Engineer: Our target is a bacterial response regulator receiver protein. The site is a patch of helix surface and the loops beside it, and the binder is a nanobody of 116 residues.

Target sequence: MVHVLVVDDDFSIRQVIRFALEDEGYSVDEAPDGEAALAAIDLHHPDVILLDMRMPGMDGWDFVERYREHHGHRAPIIILTASQDPFRGREEIHPENHLAKPFDLDVLLERIAALVERAAGEEG

Starting nanobody: QLQLVESGGGLVQAGGSMRLSCAASGSIDGYFVGWHRQAPGKQRELVAAIKDGRIYYDDSVKGRFTISRDNTKNTVYLQMNSLKVEDTAVYYCARLSLVGDDPHYWGQGTQVTVSS

This is the structural model for those sequences.
């Protein structure tokens, strides 16, 4: 069963995404911030991470840096951002996927399925 | 500015039915519109959401509640059947932004009270 970690400080958004992911057959953990996300990863490493870049506390880019430092590129990260273009200075830290807001949840689900299928092929 | 106005709440006996309405003053196309509820001392929770024909329900209301949309009136409905005392809460309509730092647009809330 594919395991997805949803990192977003907005409870309502996490619930909508969780409902959609569970309806597609994924298992889901949630974290309200980057510190909680790192702790959750240590307990049960996800297959895909969904990350909102703007959260209180740990900056989303700080989370990406710390995750990569300890885990490399083990799980792909989909970044949810307010812009389709990378911000200046963030182009050197390019997670594998972005979704510019507002985004269609169907597009998010398609991106997750593609990443999961790619990872399965690479391991195989 | 988008305005969401809930109506239809009130007092109902357990086992009864009630329909809530959420009238939107602007476009909700391409967004989730959700009904949330908050009981005293509890966290606000999403009960049902609709976007472009996709519908999601919390497990606690599946089979009892139905969310729907009337595009001609730009209104989202929550039909609540087989109501339980546990359904007592203020019900809020929201247009949900999937951008973490953007605000959701919330209605003022409508009280639903289910008496035994």
């Amino acid at each position: 069963m594919v395991h997805v970690l949803v990192v977003d400080d907005d409870f309502s958004i996490r619930q909508v995404i969780r409902f959609a992911l569970e309806d597609e057959g994924y298992s889901v953990d949630e974290a309200p911030d980057g510190e909680a996300a790192l702790a959750a990863i240590d307990l049960h490493h996800p297959d895909v991470i969904l990350l909102d870049m703007r959260m209180p506390g740990m900056d989303g880019w700080d989370f990406v840096e710390r995750y990569r430092e300890h885990h490399g590129h083990r799980a792909p990260i989909i970044i949810l951002t307010a812009s389709q273009d990378p911000f200046r200075g963030r182009e050197e830290i390019h997670p594998e996927n972005h979704l510019a807001k507002p985004f269609d949840l169907d597009v998010l689900l398609e991106r997750i399925a593609a990443l999961v299928e790619r990872a399965a092929g690479e391991e195989g | 500015q988008l305005q969401l106005v809930e109506s239809g709440g009130g007092l109902v006996q357990a086992g009864g039915s009630m329909r809530l309405s959420c009238a939107a003053s602007g476009s909700i196309d391409g967004y989730f519109v959700g009904w949330h509820r908050q009981a005293p001392g509890k966290q606000r929770e999403l009960v049902a959401a609709i976007k472009d024909g996709r519908i999601y329900y919390d497990d606690s209301v599946k089979g009892r509640f139905t969310i729907s949309r009337d595009n001609t009136k730009n209104t989202v409905y929550l039909q609540m059947n087989s109501l339980k005392v546990e359904d007592t809460a203020v019900y809020y309509c929201a247009r949900l932004s999937l951008v973490g730092d953007d605000p959701h647009y919330w209605g003022q809330g409508t009280q639903v009270t289910v008496s035994s």

How do the two fit together?

Analyst: All the structures and binding effects here are computed predictions, not experimental measurements. Numbering runs sequentially along each chain, with no antibody scheme. The target offers a hydrophobic strip that includes Ile13, Val16, Phe19, Phe103 and Leu105, bordered by charged residues such as Asp10, Asp23, Arg54, Lys101 and Asp106. The nanobody meets it with all three CDR loops and part of its framework.

Engineer: Binder Tyr31, in CDR1, only grazes target Pro102. Is it true that Y31E would leave binding unaffected?

Analyst: No, binding is predicted to drop, so the starting design remains the parent, the one each new variant is built on. The variant has no reliable pose, and the tyrosine's faint contact does not explain the loss.

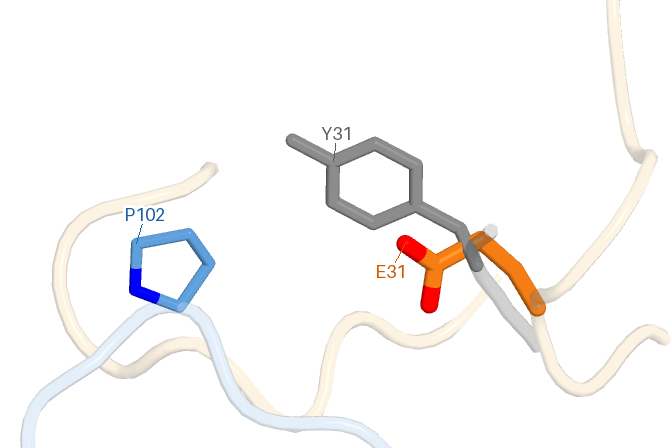
Y31E beside target Pro102, with the old side chain in gray, the new one in orange and the target in blue. Throughout, dashed lines are the polar contacts of just the one model drawn; a bond that most other predictions lack is treated as absent in the text.

Engineer: Next door, binder Phe32 rests against target Val16 and Leu105. Would F32L be a gain or a loss?

Analyst: A predicted loss, and the complex cannot be placed with confidence. Leucine is still hydrophobic, so the likely shortfall is shape: it may not span those two target side chains as a flat ring does.

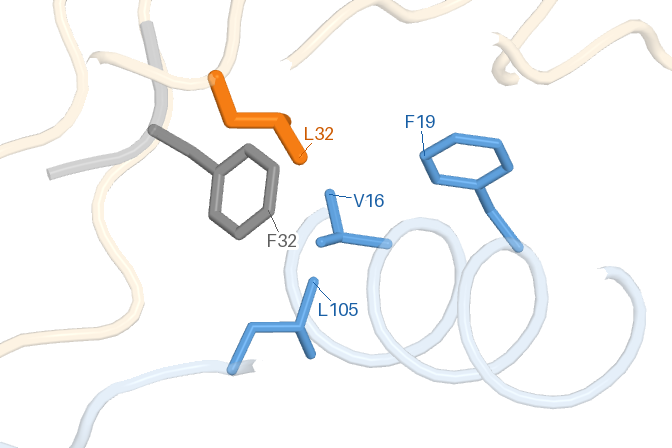
F32L with target Val16, Phe19 and Leu105.

Engineer: In CDR3, binder Gly100 lies just within reach of target Asp52 and Lys101. Would you tag G100D as better, worse or a tie?

Analyst: Better, by prediction, and G100D joins the parent. The aspartate forms salt bridges with target Arg54 and Lys101 and leans on the lysine. Those pairings probably outweigh two close approaches of like charges, one between the new aspartate and target Asp52, the other between binder Asp59 and target Glu22.

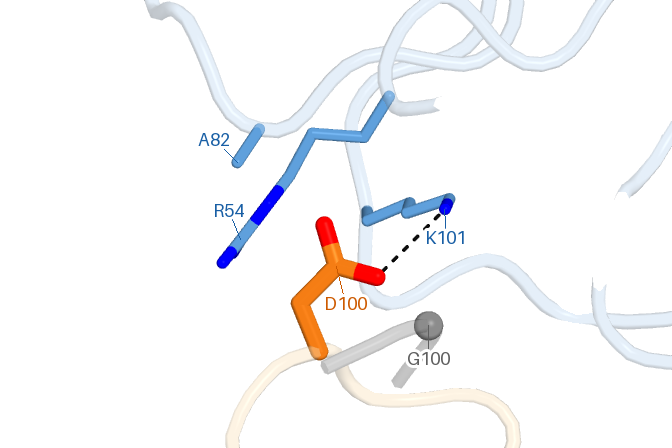
G100D with target Arg54, Ala82 and Lys101, the old binder laid onto the new pose.

Engineer: In this parent, binder Val99 sits against target Pro102. Can I order V99D without worrying about losing binding?

Analyst: Going by the prediction, yes: binding should improve, and V99D is carried forward. Asp99 touches the same proline and gains no salt bridge, so the contacts leave the improvement unexplained. Possibly extra negative charge suits a loop lying near target Lys101 and Arg54.

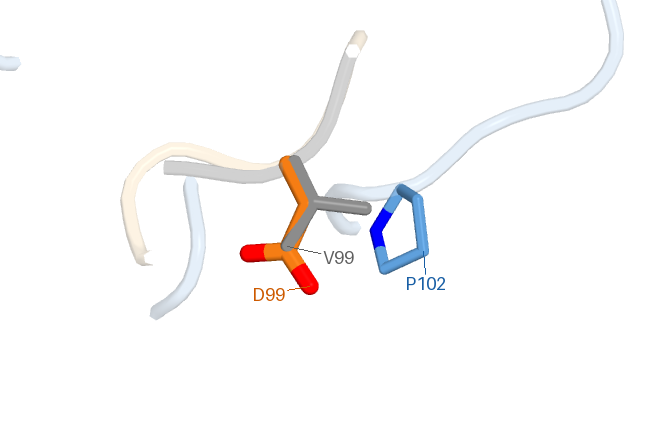
V99D beside target Pro102.

Engineer: Back to binder Phe32, on target Val16 and Leu105. Is the effect of F32Y on affinity positive, negative or null?

Analyst: Negative, as modelled, so the phenylalanine stays. Tyrosine keeps both contacts and differs only by a hydroxyl. Neither target side chain can hydrogen bond to that group, so the cost may come from drawing it out of water into nonpolar surroundings.

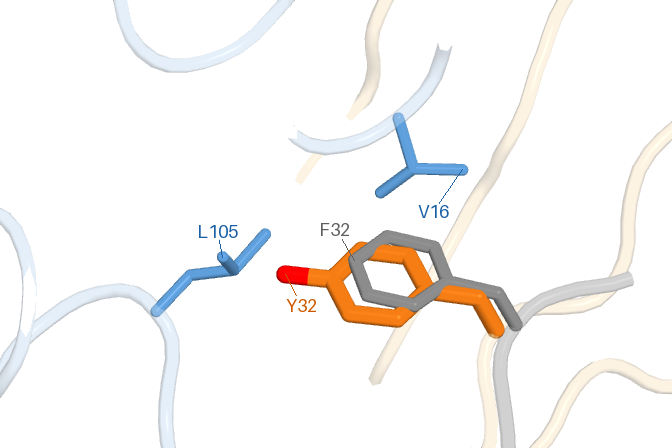
F32Y with target Val16 and Leu105.

Engineer: Binder His104, in CDR3, hydrogen bonds to target Asp10 and nestles against both Asp10 and Ile13. Does binding survive H104L intact?

Analyst: No, it is predicted to weaken sharply. Leu104 merely brushes target Ser12, and a new contact between binder Leu98 and target Leu105 does not compensate. Histidine seems to do two jobs, offering a ring nitrogen to the acid and a flat face for packing, and leucine has neither.

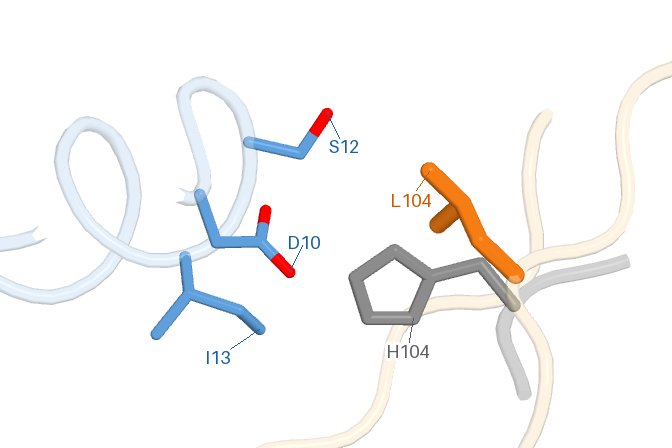
H104L with target Asp10, Ser12 and Ile13.

Engineer: Binder Tyr56, in CDR2, lies across target Phe19, Ala20 and Asp23, while binder Asp99 touches target Pro102. Would Y56N with D99P leave binding unaffected?

Analyst: No, computed binding falls steeply, and no dependable pose emerges. Asparagine may cover the hydrophobic helix face poorly, while proline removes a charge and could distort CDR3. Either change, or both, could be responsible.

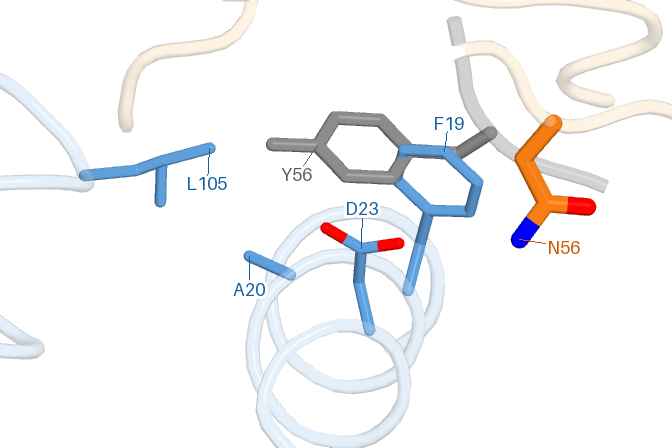
Y56N with target Phe19, Ala20, Asp23 and Leu105.

Engineer: Binder Phe32 and Tyr56 between them cover target Val16, Leu105, Phe19, Ala20 and Asp23. Would F32R with Y56R be a gain or a loss?

Analyst: A large predicted loss, with no trustworthy placement for the arginines. Two charged groups over a mostly nonpolar surface are probably costly to bury, even with target Asp23 nearby. Their separate effects are unknown.

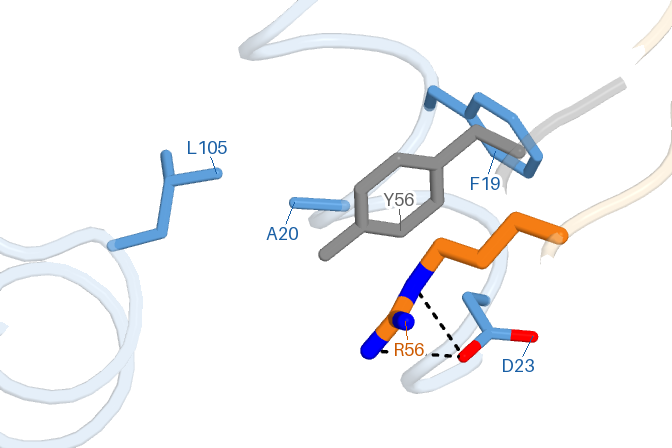
Y56R with target Phe19, Ala20, Asp23 and Leu105.

Engineer: H104W puts a different ring where the binder's histidine meets target Asp10 and Ile13. Better, worse or a tie?

Analyst: Far worse in the prediction, and the pose is uncertain. Tryptophan can also donate a hydrogen bond, but it is much bulkier and holds its donor elsewhere. I infer that size and geometry matter at this spot.

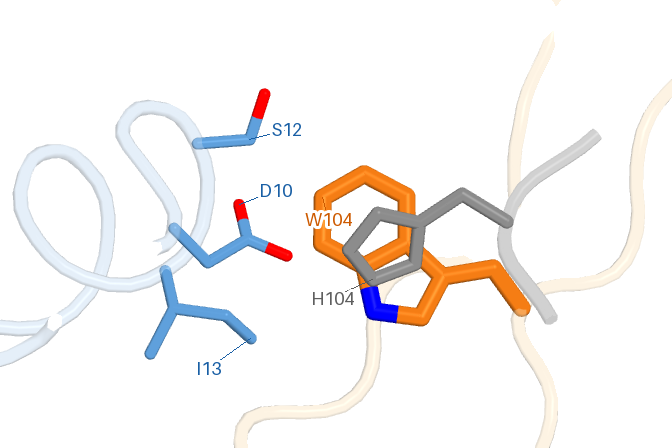
H104W with target Asp10, Ser12 and Ile13.

Engineer: F32N replaces the binder's ring on target Val16 and Leu105 with a small amide. Can I order it without risking binding?

Analyst: No, binding is expected to drop a long way, and there is no convincing pose. Asparagine is both smaller and more polar than phenylalanine, so it plausibly combines the drawbacks of leucine and tyrosine.

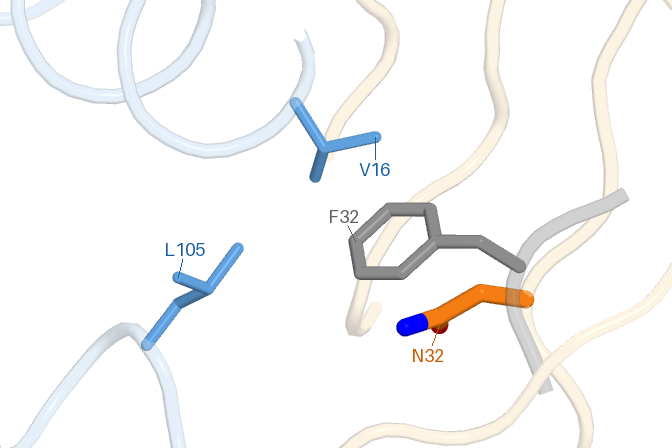
F32N with target Val16 and Leu105, the variant laid onto the parent's pose.

Engineer: Take binder His104 again, hydrogen bonded to target Asp10 and touching Ile13. Is the effect of H104D positive, negative or null?

Analyst: Strongly negative for predicted affinity. The new contacts cannot be read reliably, but an aspartate would presumably face target Asp10 with a like charge and no hydrogen to donate. The parent keeps its histidine.

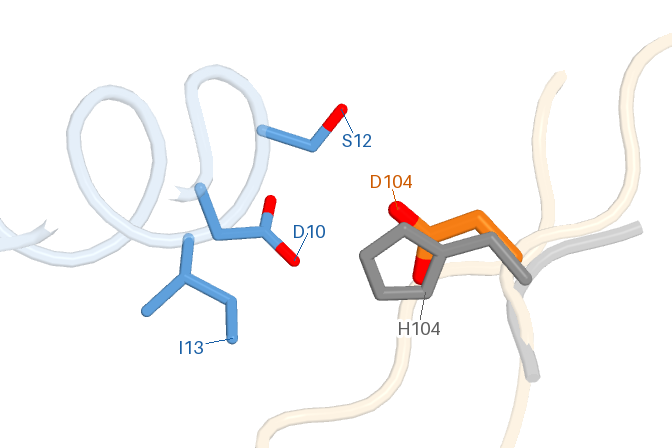
H104D with target Asp10, Ser12 and Ile13.

Engineer: Binder Asp100 pairs with target Arg54 and Lys101 but sits close to target Asp52. Does binding survive the charge reversal D100R?

Analyst: No, modelled binding weakens. Arg100 does form salt bridges with target Asp8, Asp9 and Asp52, and it lies against target Arg54 and hydrogen bonds to its backbone. However, the original bridges go, and binder Arg44 and Trp106 lose contact with target Phe11. Fitting the long side chain may shift the nanobody, so an attractive local network can accompany a poorer interface overall.

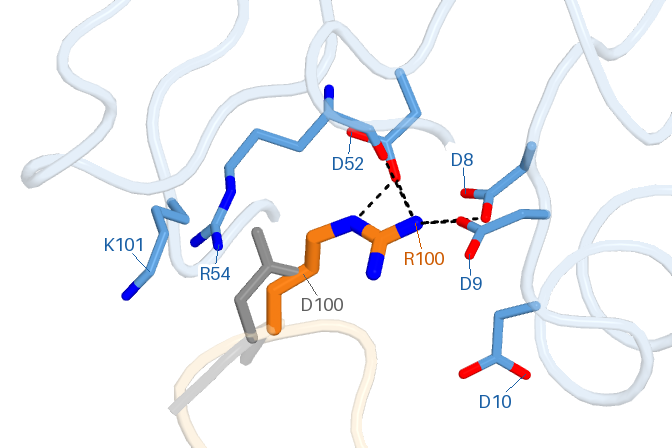
D100R with target Asp8, Asp9, Asp10, Asp52, Arg54 and Lys101.

Engineer: In CDR2, binder Tyr57 skims target Phe19, while binder Asp58 rests on that ring and forms a salt bridge with target Arg18. Is it true that Y57V with D58E would make no difference?

Analyst: No, predicted binding drops. Both positions keep their contact with Phe19, but the longer glutamate misses the Arg18 bridge. Binder Arg54 gains a bridge to target Glu24, while binder Tyr56 and Trp106 leave target Asp23 and Phe11 respectively. That suggests a less favorable seating, which cannot be assigned to either change alone.

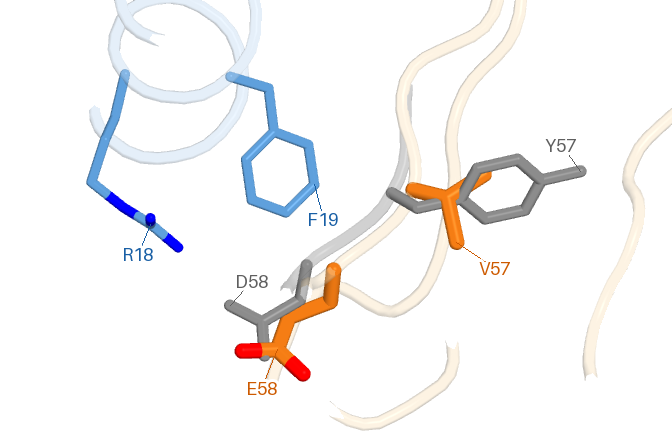
Y57V and D58E with target Arg18 and Phe19.

Engineer: Suppose only binder Asp58 changes, with its hold on target Arg18 and Phe19. Is D58W a gain or a loss?

Analyst: A heavy loss, as computed. Tryptophan scarcely reaches Arg18 and no longer lies on Phe19. Binder Arg44 and Trp106 also come off target Phe11, and binder Tyr56 off target Asp23. The bulky ring probably disturbs the fit well beyond its own position.

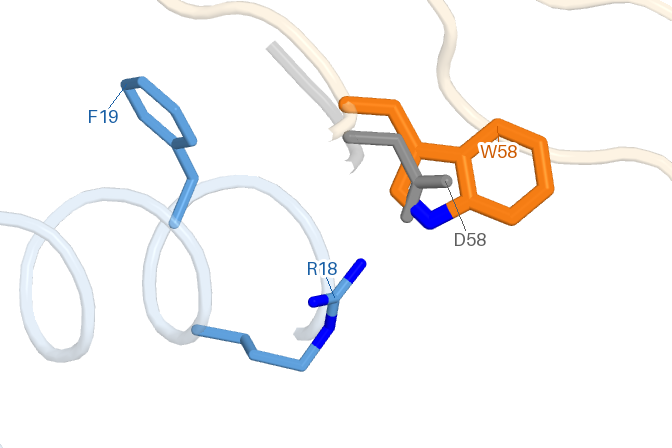
D58W with target Arg18 and Phe19.

Engineer: Binder Asp99 leans on target Pro102. How would you tag D99W: better, worse or a tie?

Analyst: Worse, by prediction. Tryptophan still meets the proline, but binder His36 loses its hydrogen bond to target Ser12. Valine, aspartate and tryptophan all touch Pro102, so aspartate's advantage more likely comes from its charge or polarity than from that contact.

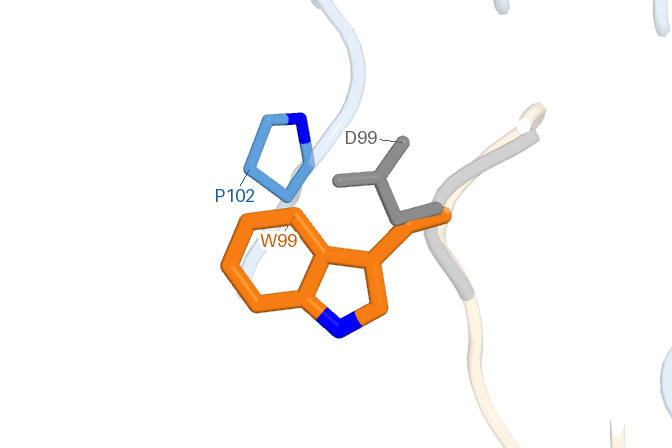
D99W beside target Pro102.

Engineer: The binder's own Arg54, in CDR2, forms a salt bridge with target Asp106, and its Ser97, in CDR3, grazes target Ile13. Can I order R54Q with S97D without losing binding?

Analyst: Yes, binding is expected to hold about steady, though the parent stays as it is. Gln54 hydrogen bonds to Asp106, Asp97 still only grazes Ile13, and binder Leu98 loses contact with target Phe103. A neutral hydrogen bond may be enough at this edge, unless the two changes offset each other.

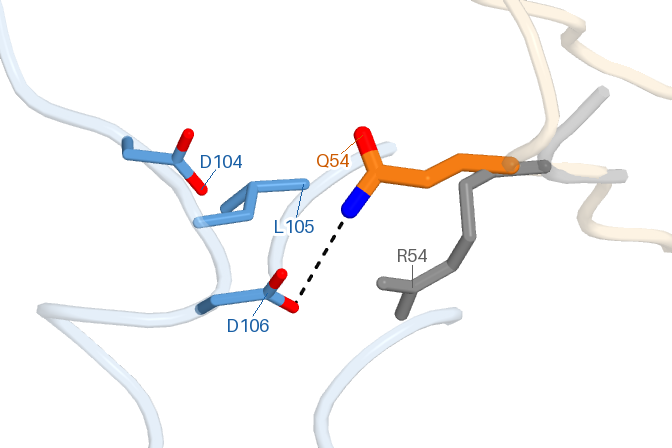
R54Q with target Asp104, Leu105 and Asp106.

Engineer: Binder Tyr56 covers target Phe19, Ala20 and Asp23, and binder Asp58 engages target Arg18 and Phe19. Is Y56E with D58I positive, negative or null for affinity?

Analyst: Strongly negative in the prediction. Glu56 still touches Phe19 and Ala20 but brings its charge close to Asp23, while Ile58 keeps Phe19 without the salt bridge. The binder also loses the His36 hydrogen bond to target Ser12 and the Arg44 and Trp106 contacts with target Phe11. Repulsion and lost pairing may both contribute.

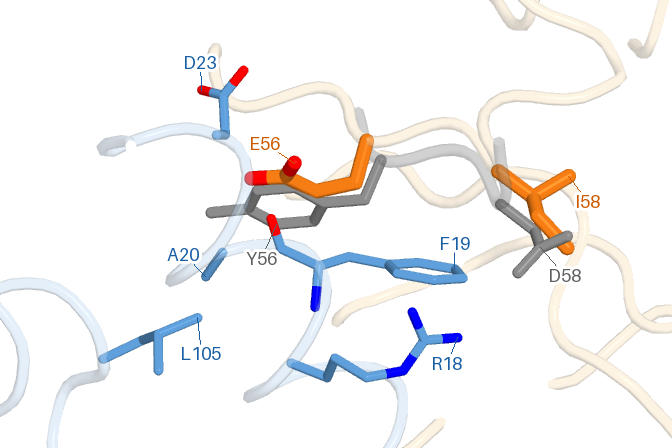
Y56E and D58I with target Arg18, Phe19, Ala20, Asp23 and Leu105.

Engineer: Binder Leu98, in CDR3, sits on target Ile13 and Phe103, and binder Tyr56 still spans target Phe19, Ala20 and Asp23. Does binding survive Y56V with L98M intact?

Analyst: Yes, and it is predicted to improve, so both changes are kept. Val56 holds Phe19 and Ala20 while giving up Asp23. Met98 retains leucine's contacts and adds target Pro102, and binder His36 picks up target Phe11. Meanwhile binder Asp58 loses its bridge to target Arg18, and binder Asp99 and Trp106 leave target Pro102 and Phe11 respectively. Flexible methionine may fill its hollow better, and valine may supply all the nonpolar surface the helix needs, but neither can be credited alone.

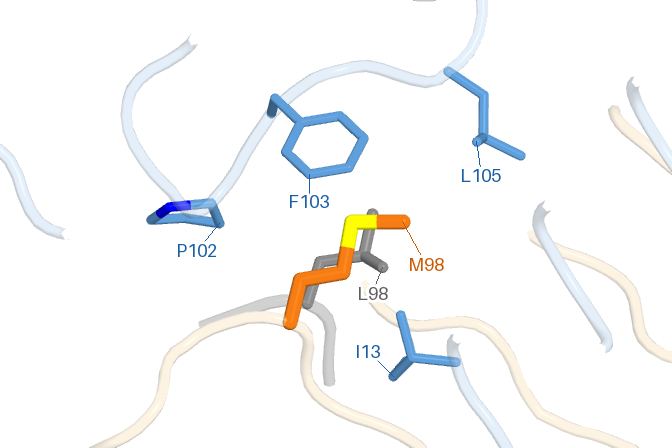
L98M with target Ile13, Pro102, Phe103 and Leu105.

Engineer: Which design comes out best overall?

Analyst: The one carrying Y56V, L98M, V99D and G100D. Its predicted binding is far better than the start's, with moderate confidence in the modelled interface.

Final nanobody: QLQLVESGGGLVQAGGSMRLSCAASGSIDGYFVGWHRQAPGKQRELVAAIKDGRIVYDDSVKGRFTISRDNTKNTVYLQMNSLKVEDTAVYYCARLSMDDDDPHYWGQGTQVTVSS

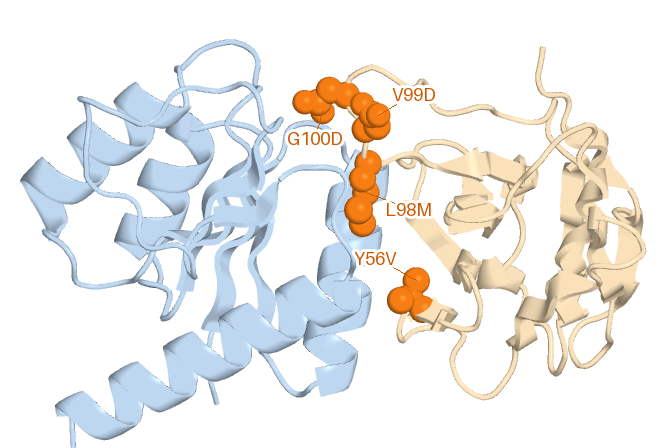
The whole final complex, with the target in pale blue, the binder in pale orange and the side chains of Y56V, L98M, V99D and G100D as orange spheres.

Engineer: So what does this target want from a binder?

Analyst: The predictions favor well-fitted nonpolar side chains over the hydrophobic strip. That means phenylalanine at binder position 32, against target Val16 and Leu105, and hydrophobic residues at 56 and 98, where valine and methionine work as a pair. In the framework, binder Leu46 covers target Gln15, Val16 and Phe19, and binder His36 bonds to target Ser12, though no variant tests either.

Around that strip, they favor histidine at binder 104 for target Asp10, and an acidic CDR3, with Asp100 and Asp101 pairing with target Arg54, Asp100 also with target Lys101, and Asp99 alongside. Aspartate remains the choice at binder 58, although its salt bridge appears dispensable, and binder 54 may accept a neutral hydrogen bond donor.

They argue against smaller or more polar residues at binder 32, leucine, tryptophan or aspartate at 104, glutamate at 31, bulky rings at 58 or 99 and arginine at 100. Asparagine and charged residues at 56 also look unfavorable, though that evidence comes only from paired changes.